# Minibinder design against a Sphingomonas phosphonate transporter

The target was a phosphonate transporter from an unclassified Sphingomonas, possibly just one domain of it.

Target sequence: MSEASFETVAIGDLDGMTADERDALPYGVVGFGADTNVAIYNATEARMSGLDPSTVVGVPFFDAVGQCMNNFMVAQRFEDEAAIDDIIPYVLTLRMRPTKVRLRLLADQEIPYRYILIER

Starting binder: SESRRERRRRRAMQELENQVEELLEYEEENGGPFDDETKAEFIEILLYNYGPIIGDPEALREYLEYKLRR

Computed backbone of the complex, before any changes:
Amino acid sequence: MSEASFETVAIGDLDGMTADERDALPYGVVGFGADTNVAIYNATEARMSGLDPSTVVGVPFFDAVGQCMNNFMVAQRFEDEAAIDDIIPYVLTLRMRPTKVRLRLLADQEIPYRYILIER
Amino acid sequence: SESRRERRRRRAMQELENQVEELLEYEEENGGPFDDETKAEFIEILLYNYGPIIGDPEALREYLEYKLRR
């Protein structure tokens, strides 16, 4: 059993990984600050989205890269809830063929980044 | 309050309608209809996410079936 599985990875462990460790995960990882600017965009998500991390880091996630998640189901929750750990099914429609995914929404008051994990 | 809840429900319905339109537009532009199993999965996901806010799950399912499976 893997400590880094989609369902069980702890936000603190995820936050403490190096970029290379996050890039080795089989699921997408997006980390963003309270201002929604992307700070972390791992290689798995970059490959699946077709976006270069260098063009994504520093960009407001819900205004550009994650527009399909700028709604009550995802973006608003990060505004309303200080702590989140929830897996929701989702239809991902970003510039790509609409695809069923699972999103895991992670936030903790003591950790400055919020995370969206994307399992395709 | 009734006004706040009504506004949330209305906005949630608009979000749902927008997502349905995105799916329909993709079908038109990029390769024809999704298969029936895929459409059923999309409907369940949309109901799971939006049903609690909008309410009336039977009517909402009927709407989604009408729009996506016609």

All structures were computed, and every statement about binding rests on a prediction of the interface, not a measurement.

## 1. Binder positions 8 and 26

The first round put lysine in place of Arg8, which grazed target Phe72, and tryptophan in place of Tyr26, which lay against target Arg97 and Pro98. The pair was expected to enhance affinity and became the baseline. Lys8 packed against Phe72, and Trp26 kept the tyrosine's partners. Closer packing or the broader ring may have helped, but neither swap was tested alone.

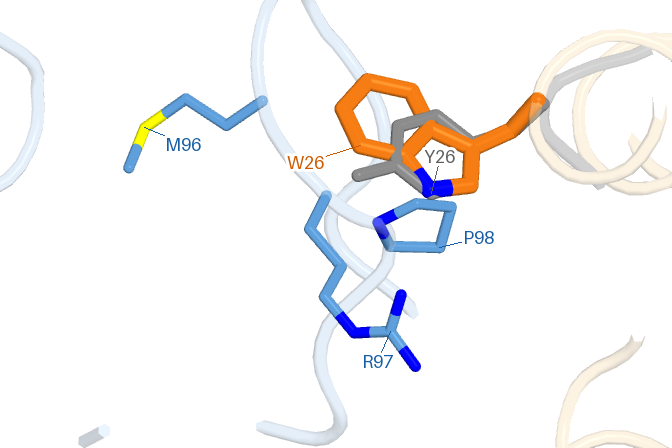
Tryptophan in place of Tyr26 near target Met96, Arg97 and Pro98, with the old side chain gray, the new one orange and target residues blue. These views use one predicted model apiece and draw its polar contacts as dashes; only those that persist from model to model count as bonds in the text.

## 2. Binder positions 15 and 22

Glutamine went in place of Glu15, which touched target Asn71 and Phe72 and hydrogen-bonded to the Phe72 backbone. Histidine went in place of Glu22, a hydrogen-bond partner of target Thr93. A predicted gain followed, and both were kept. Gln15 preserved the glutamate's contacts, while His22 only brushed Thr93. Binder Gln19 gained a hydrogen bond to the target's Val91 backbone, and binder Phe42 reached target Thr99. Shedding negative charge may have suited this surface.

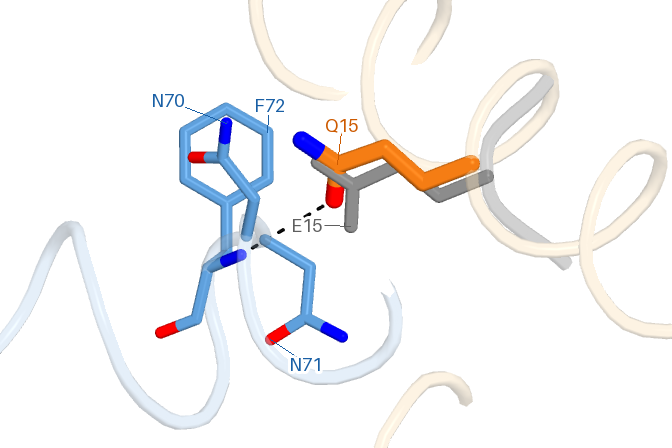
Glutamine in place of Glu15, beside target Asn70, Asn71 and Phe72.

## 3. Binder position 8

The only swap was glutamate in place of Lys8, which rested on target Phe72. It was expected to reduce affinity sharply, so the baseline stood. No reliable binding mode emerged. Lysine and arginine can both lay a long, positively tipped chain across an aromatic ring, and the shorter, negative glutamate was probably a poor substitute.

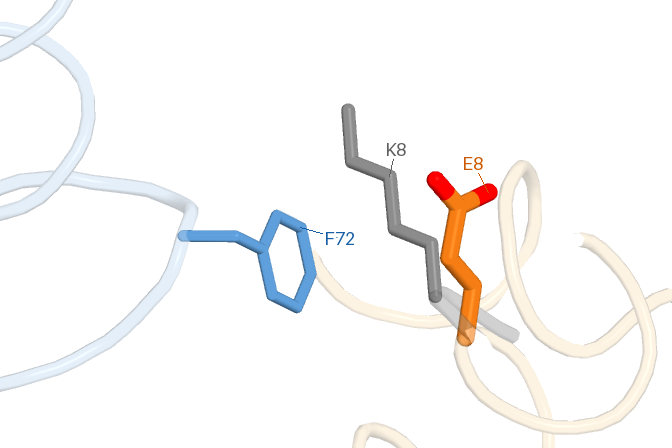
Glutamate in place of Lys8, with target Phe72.

## 4. Binder positions 41 and 48

This round tried methionine in place of Glu41, which formed a salt bridge with target Lys100, and phenylalanine in place of Tyr48, which sat against target Pro89. The result was a large predicted loss, and both were dropped. The binder could not be placed with confidence. Losing the salt bridge seemed the likelier cause, since phenylalanine retains the ring, though the missing hydroxyl could also have mattered.

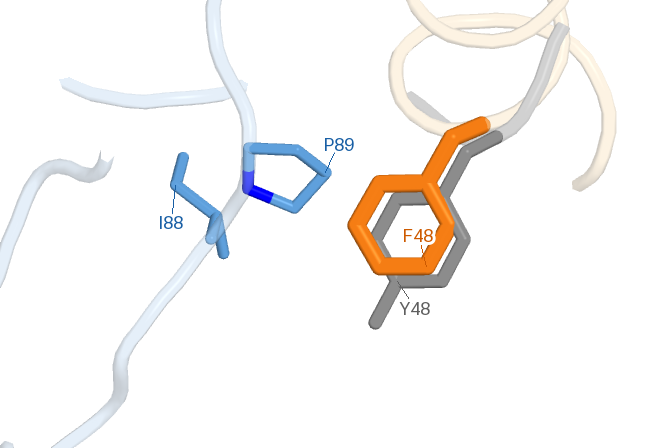
Phenylalanine in place of Tyr48 near target Ile88 and Pro89, with the variant overlaid on the earlier pose.

## 5. Binder positions 5 and 50

Lysine was put in place of Arg5, which had no stable target contact, and tryptophan in place of Tyr50, which packed against target Met73. Predicted affinity rose, making this the baseline. Lys5 stayed clear of the target, while Trp50 covered Asn71 as well as Met73, so the larger ring was the more plausible contributor. Binder Gln19 moved its backbone hydrogen bond from target Val91 to Cys68, and binder Phe42 left target Thr99.

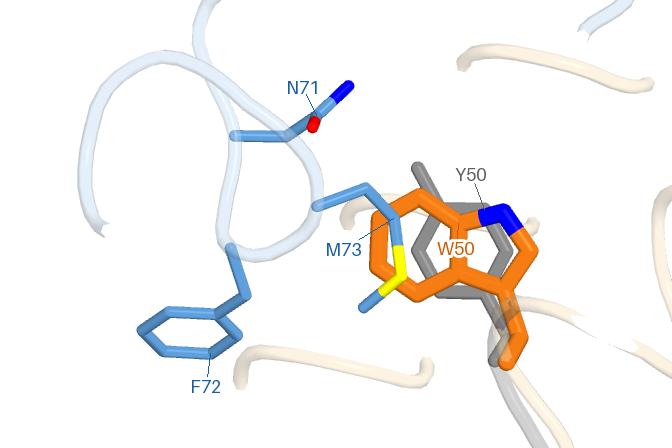
Tryptophan in place of Tyr50, alongside target Asn71, Phe72 and Met73.

## 6. Binder position 32

Glutamate was introduced in place of Gly32, a loop residue with no lasting target contact. This swap was expected to enhance affinity and was carried forward. Glu32 made only glancing contact with target Arg97, but opposite charges attract without close packing, which may explain the gain.

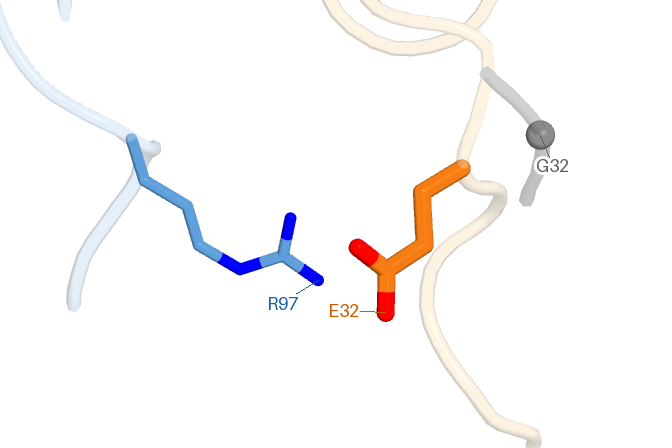
Glutamate in place of Gly32, near target Arg97.

## 7. Binder positions 32 and 41

The round placed arginine in place of Glu32, near target Arg97, and lysine in place of Glu41, which packed and formed a salt bridge with target Lys100. Predicted affinity fell steeply, and neither swap was kept. There was no dependable model of the complex. Each swap set a positive charge opposite another, so repulsion was a likely cause, although their shares could not be separated.

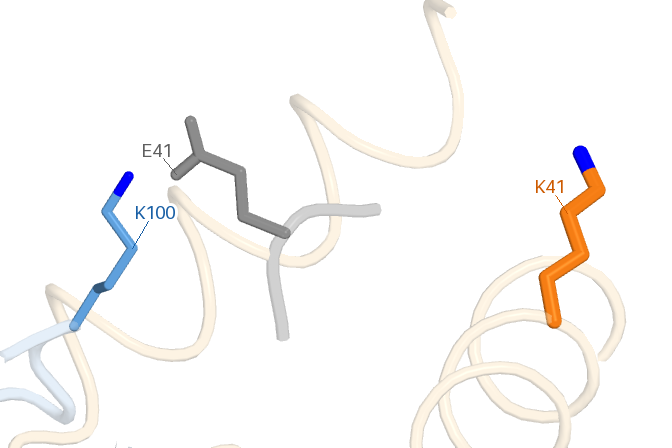
Lysine in place of Glu41 near target Lys100, with the variant overlaid on the earlier pose.

## 8. Binder positions 11 and 26

Isoleucine went in place of Arg11, which leaned on target Phe72, and tyrosine in place of Trp26, which by then touched target Met96, Arg97 and Pro98. Predicted affinity was essentially unchanged, and the baseline stayed. Ile11 still packed against Phe72, while Tyr26 gave up only Met96. Unless the effects cancelled, position 11 needed a greasy surface more than a charge, and either ring served at 26.

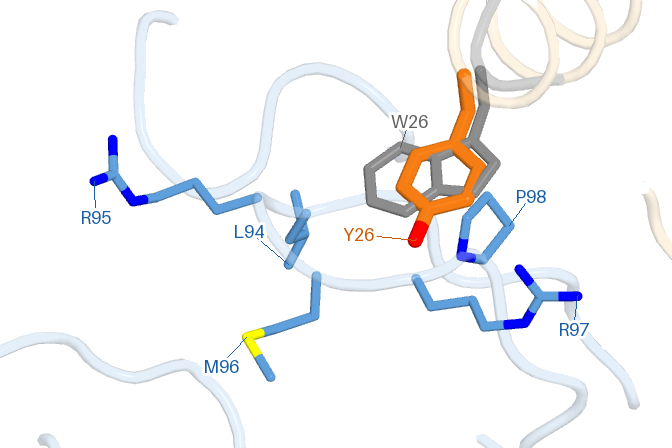
Tyrosine in place of Trp26, beside the target stretch from Leu94 to Pro98.

## 9. Binder positions 11 and 12

The swaps were aspartate in place of Arg11 and phenylalanine in place of Ala12, both neighbors of target Phe72. Together they brought a large predicted loss and were discarded. Phe12 touched Phe72, but Asp11 did not, and binder Lys8 lost its hold on that ring. Binder Gln19 gained a hydrogen bond to target Tyr90. A short acid may have covered Phe72 poorly, or the bulk at 12 may have displaced its neighbors.

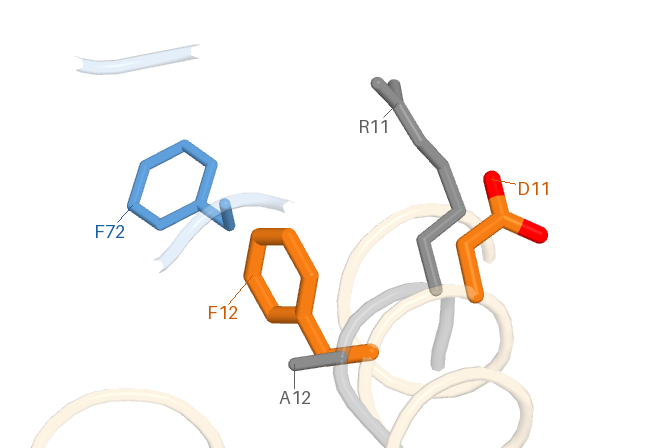
Aspartate in place of Arg11 and phenylalanine in place of Ala12, around target Phe72.

## 10. Binder positions 26 and 42

Leucine was tried in place of Trp26, which covered target Met96, Arg97 and Pro98, with valine in place of Phe42, which spanned target Val91 and Pro98. The pair was expected to reduce affinity and was set aside. Leu26 kept the old partners and added Thr93, and binder Gln19 hydrogen-bonded to target Tyr90. Val42, however, no longer reached Pro98, suggesting that the smaller side chain left a gap.

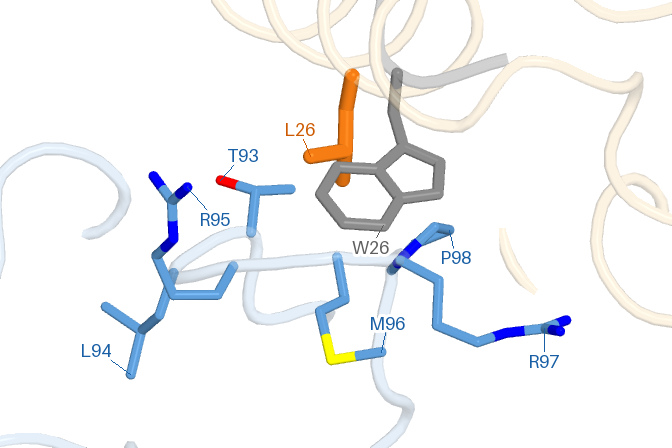
Leucine in place of Trp26, along the target loop from Thr93 to Pro98.

## 11. Binder positions 46 and 65

This round put phenylalanine in place of Leu46 and lysine in place of Glu65, neither of which had steady target contact. The outcome was a predicted gain and a new baseline. Phe46 reached target Val91, while Lys65 remained off the interface. Binder His22 hydrogen-bonded to target Thr93, and binder Tyr48 and Trp50 picked up target Ile88 and Tyr90, respectively, though binder Ile53 left target Met73. The new ring probably filled space against the strand, but a charge effect from Lys65 remained possible.

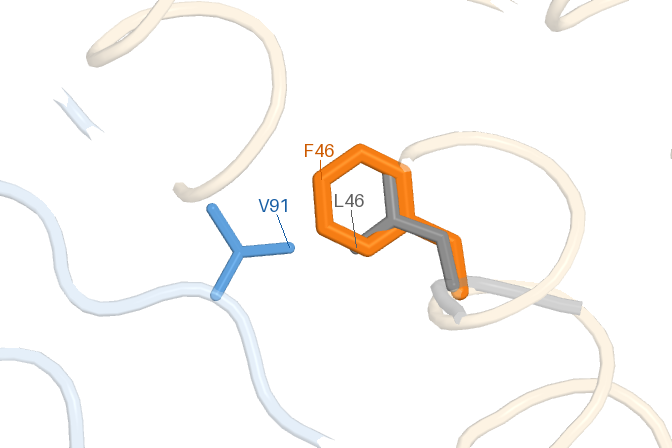
Phenylalanine in place of Leu46, with target Val91.

## 12. Binder positions 26 and 34

Aspartate went in place of Trp26 and threonine in place of Phe34, replacing rings that lay on target Arg97 and Pro98. No appreciable change in affinity was predicted, so the baseline was retained. Thr34 lost contact, but Asp26 kept both partners and formed a salt bridge with Arg97, which binder Asn30 also touched. Charge pairing may have offset the lost aromatic surface.

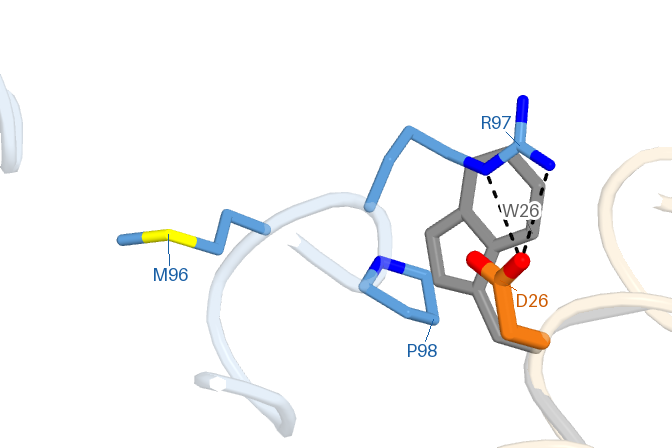
Aspartate in place of Trp26, near target Met96, Arg97 and Pro98.

## 13. Binder positions 42 and 45

Leucine was put in place of Phe42, which touched target Val91 and Pro98, and asparagine in place of Ile45, which nestled against target Pro89, Tyr90, Val91 and Lys100. The swaps were expected to reduce affinity greatly and were dropped. Leu42 lost Pro98, while Asn45 hydrogen-bonded to the Pro89 backbone and still touched Tyr90 and Val91. Binder Gln19 and Leu23 took over target Thr93 from His22, binder Trp26 bonded to the target's Met96 backbone, and binder Phe34 left target Arg97. The new hydrogen bonds apparently could not replace hydrophobic packing.

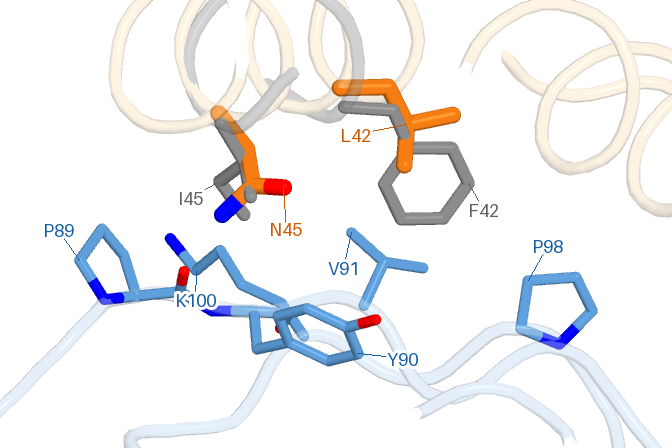
Leucine in place of Phe42 and asparagine in place of Ile45, with target Pro89, Tyr90, Val91, Pro98 and Lys100.

## 14. Binder positions 15 and 19

The round tested methionine in place of Gln15 and lysine in place of Gln19, which hydrogen-bonded to the backbone of target Phe72 and Cys68, respectively. A large predicted loss left the baseline intact. Met15 packed against Asn71 and Phe72 without the hydrogen bond. Lys19 turned to the Val91 backbone and Thr93, while binder His22 lost its bond to Thr93 and binder Trp50 left target Tyr90. Disruption of these polar anchors probably contributed.

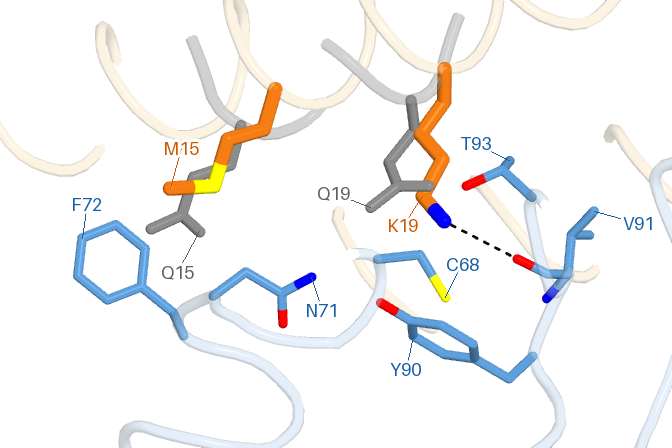
Methionine in place of Gln15 and lysine in place of Gln19, with target Cys68, Asn71, Phe72, Tyr90, Val91 and Thr93.

## 15. Binder positions 45 and 46

Leucine went in place of Ile45, seated on target Pro89, Tyr90, Val91 and Lys100, and valine in place of Phe46, which touched target Val91. Affinity was expected to drop sharply, and neither swap was adopted. Modelling found no convincing bound arrangement. Both new residues were hydrophobic, so shape and size probably mattered: leucine branches differently from isoleucine, and valine lacks phenylalanine's reach.

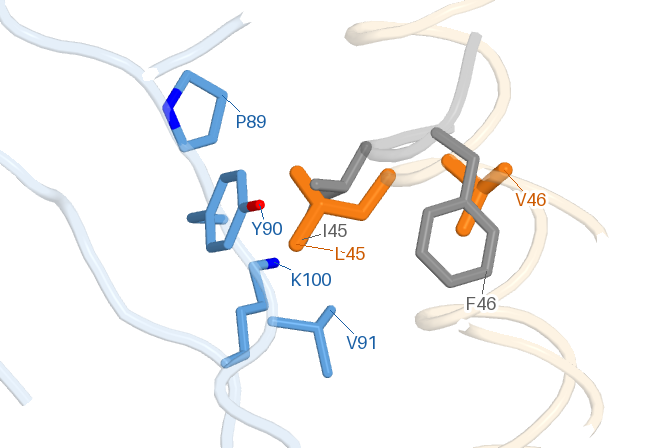
Leucine in place of Ile45 and valine in place of Phe46, with target Pro89, Tyr90, Val91 and Lys100.

## 16. Binder positions 32 and 45

Serine was tried in place of Glu32, by then salt-bridged to target Arg97, with alanine in place of Ile45, which rested on target Pro89, Tyr90, Val91 and Lys100. The predicted loss was large, and the baseline held. The binder shifted, leaving Ser32 without a steady partner and Ala45 on Val91 and Pro98. Binder Gln19, His22 and Trp26 packed against target Cys68, Gln67 and Arg95, respectively, while binder Lys8 and His22 left target Phe72 and Thr93. Removing both a charge pair and central bulk likely unseated the helices.

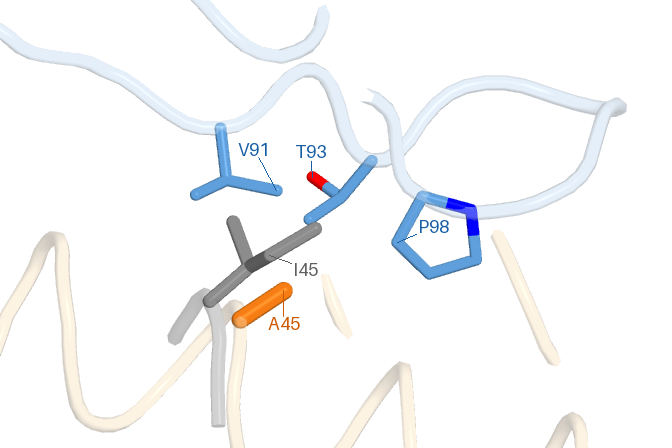
Alanine in place of Ile45 near target Val91, Thr93 and Pro98, with the old binder overlaid on the new pose.

## 17. Binder positions 22 and 49

Threonine went in place of His22, which hydrogen-bonded to target Thr93 and touched Leu94. Isoleucine went in place of Asn49, which touched target Met73 and hydrogen-bonded to the Pro89 backbone. This combination was expected to reduce affinity severely and was not kept. Thr22 merely packed against Thr93, and Ile49 against Met73, Ile88 and Tyr90. Binder Gln19 bonded to Tyr90, which binder Trp50 left. The added hydrophobic contact seemingly did not repay the lost hydrogen bonds.

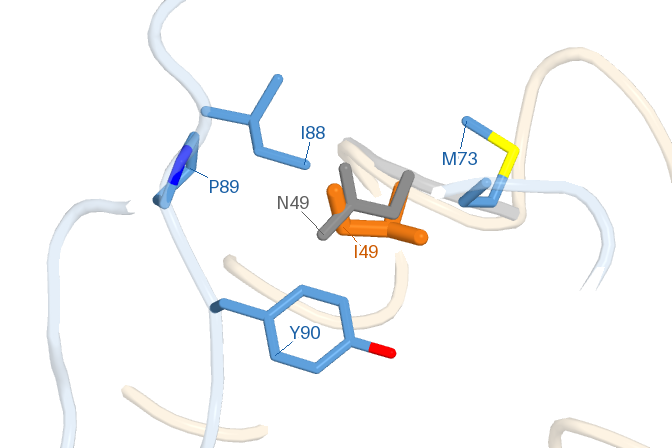
Isoleucine in place of Asn49, among target Met73, Ile88, Pro89 and Tyr90.

## 18. Binder positions 15 and 49

The swaps were arginine in place of Gln15 and aspartate in place of Asn49, which hydrogen-bonded to the backbone of target Phe72 and Pro89, respectively. They produced a large predicted loss, and the baseline was unchanged. No trustworthy complex was obtained. Aspartate cannot donate a hydrogen bond to a backbone carbonyl as asparagine can, and arginine may have been too long for position 15. Either could have been responsible.

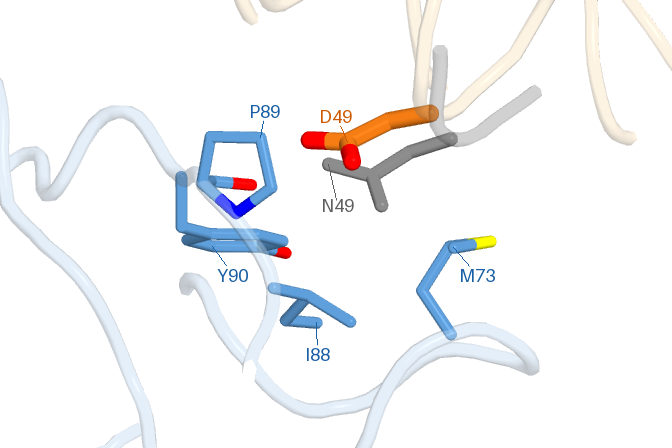
Aspartate in place of Asn49, with target Met73, Ile88, Pro89 and Tyr90.

## The final design

The best design was the baseline set in round 11, carrying Lys5, Lys8, Gln15, His22, Trp26, Glu32, Phe46, Trp50 and Lys65 as its changes. Its interface was confidently modelled, with a large predicted gain in affinity over the start.

Final binder: SESRKERKRRRAMQQLENQVEHLLEWEEENGEPFDDETKAEFIEIFLYNWGPIIGDPEALREYLKYKLRR

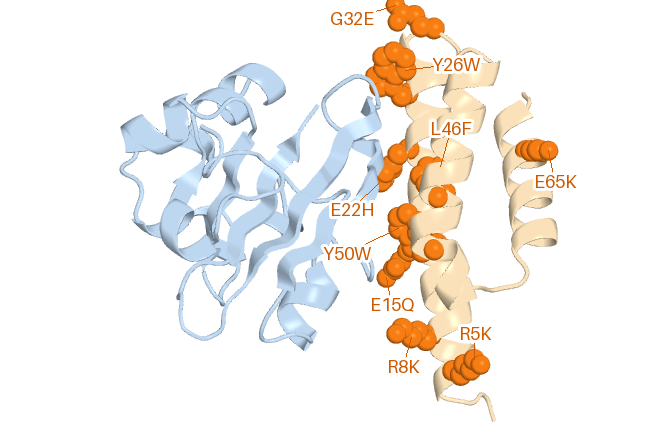
The final complex, with the target pale blue, the binder pale orange and side chains that differ from the start as orange spheres.

## What this target wants from a binder

The predictions favored a closely fitted hydrophobic center on the target's Pro89–Val91 strand and Pro98, supplied by binder Phe42, Ile45 and Phe46 and flanked by Tyr48 and Trp50. They also favored covering target Phe72 with binder Lys8, Ala12 and a side chain at 11 with a nonpolar stretch, such as arginine or isoleucine.

Around that packing, the preferred designs kept hydrogen bonds from binder Gln15, Gln19 and Asn49 to the target backbone, and from binder His22 to target Thr93. Acids at binder positions 32 and 41 complemented target Arg97 and Lys100. Position 26 was more permissive, accepting an aromatic ring or, alongside Thr34, an aspartate paired with Arg97.

The predictions argued against acids at binder positions 8 and 11, positive charges at 32 and 41, shrinking or reshaping the hydrophobic center, and trading backbone hydrogen bonds for greasy contacts. Most of this evidence came from paired swaps, and only the preferences at positions 8 and 32 were tested singly.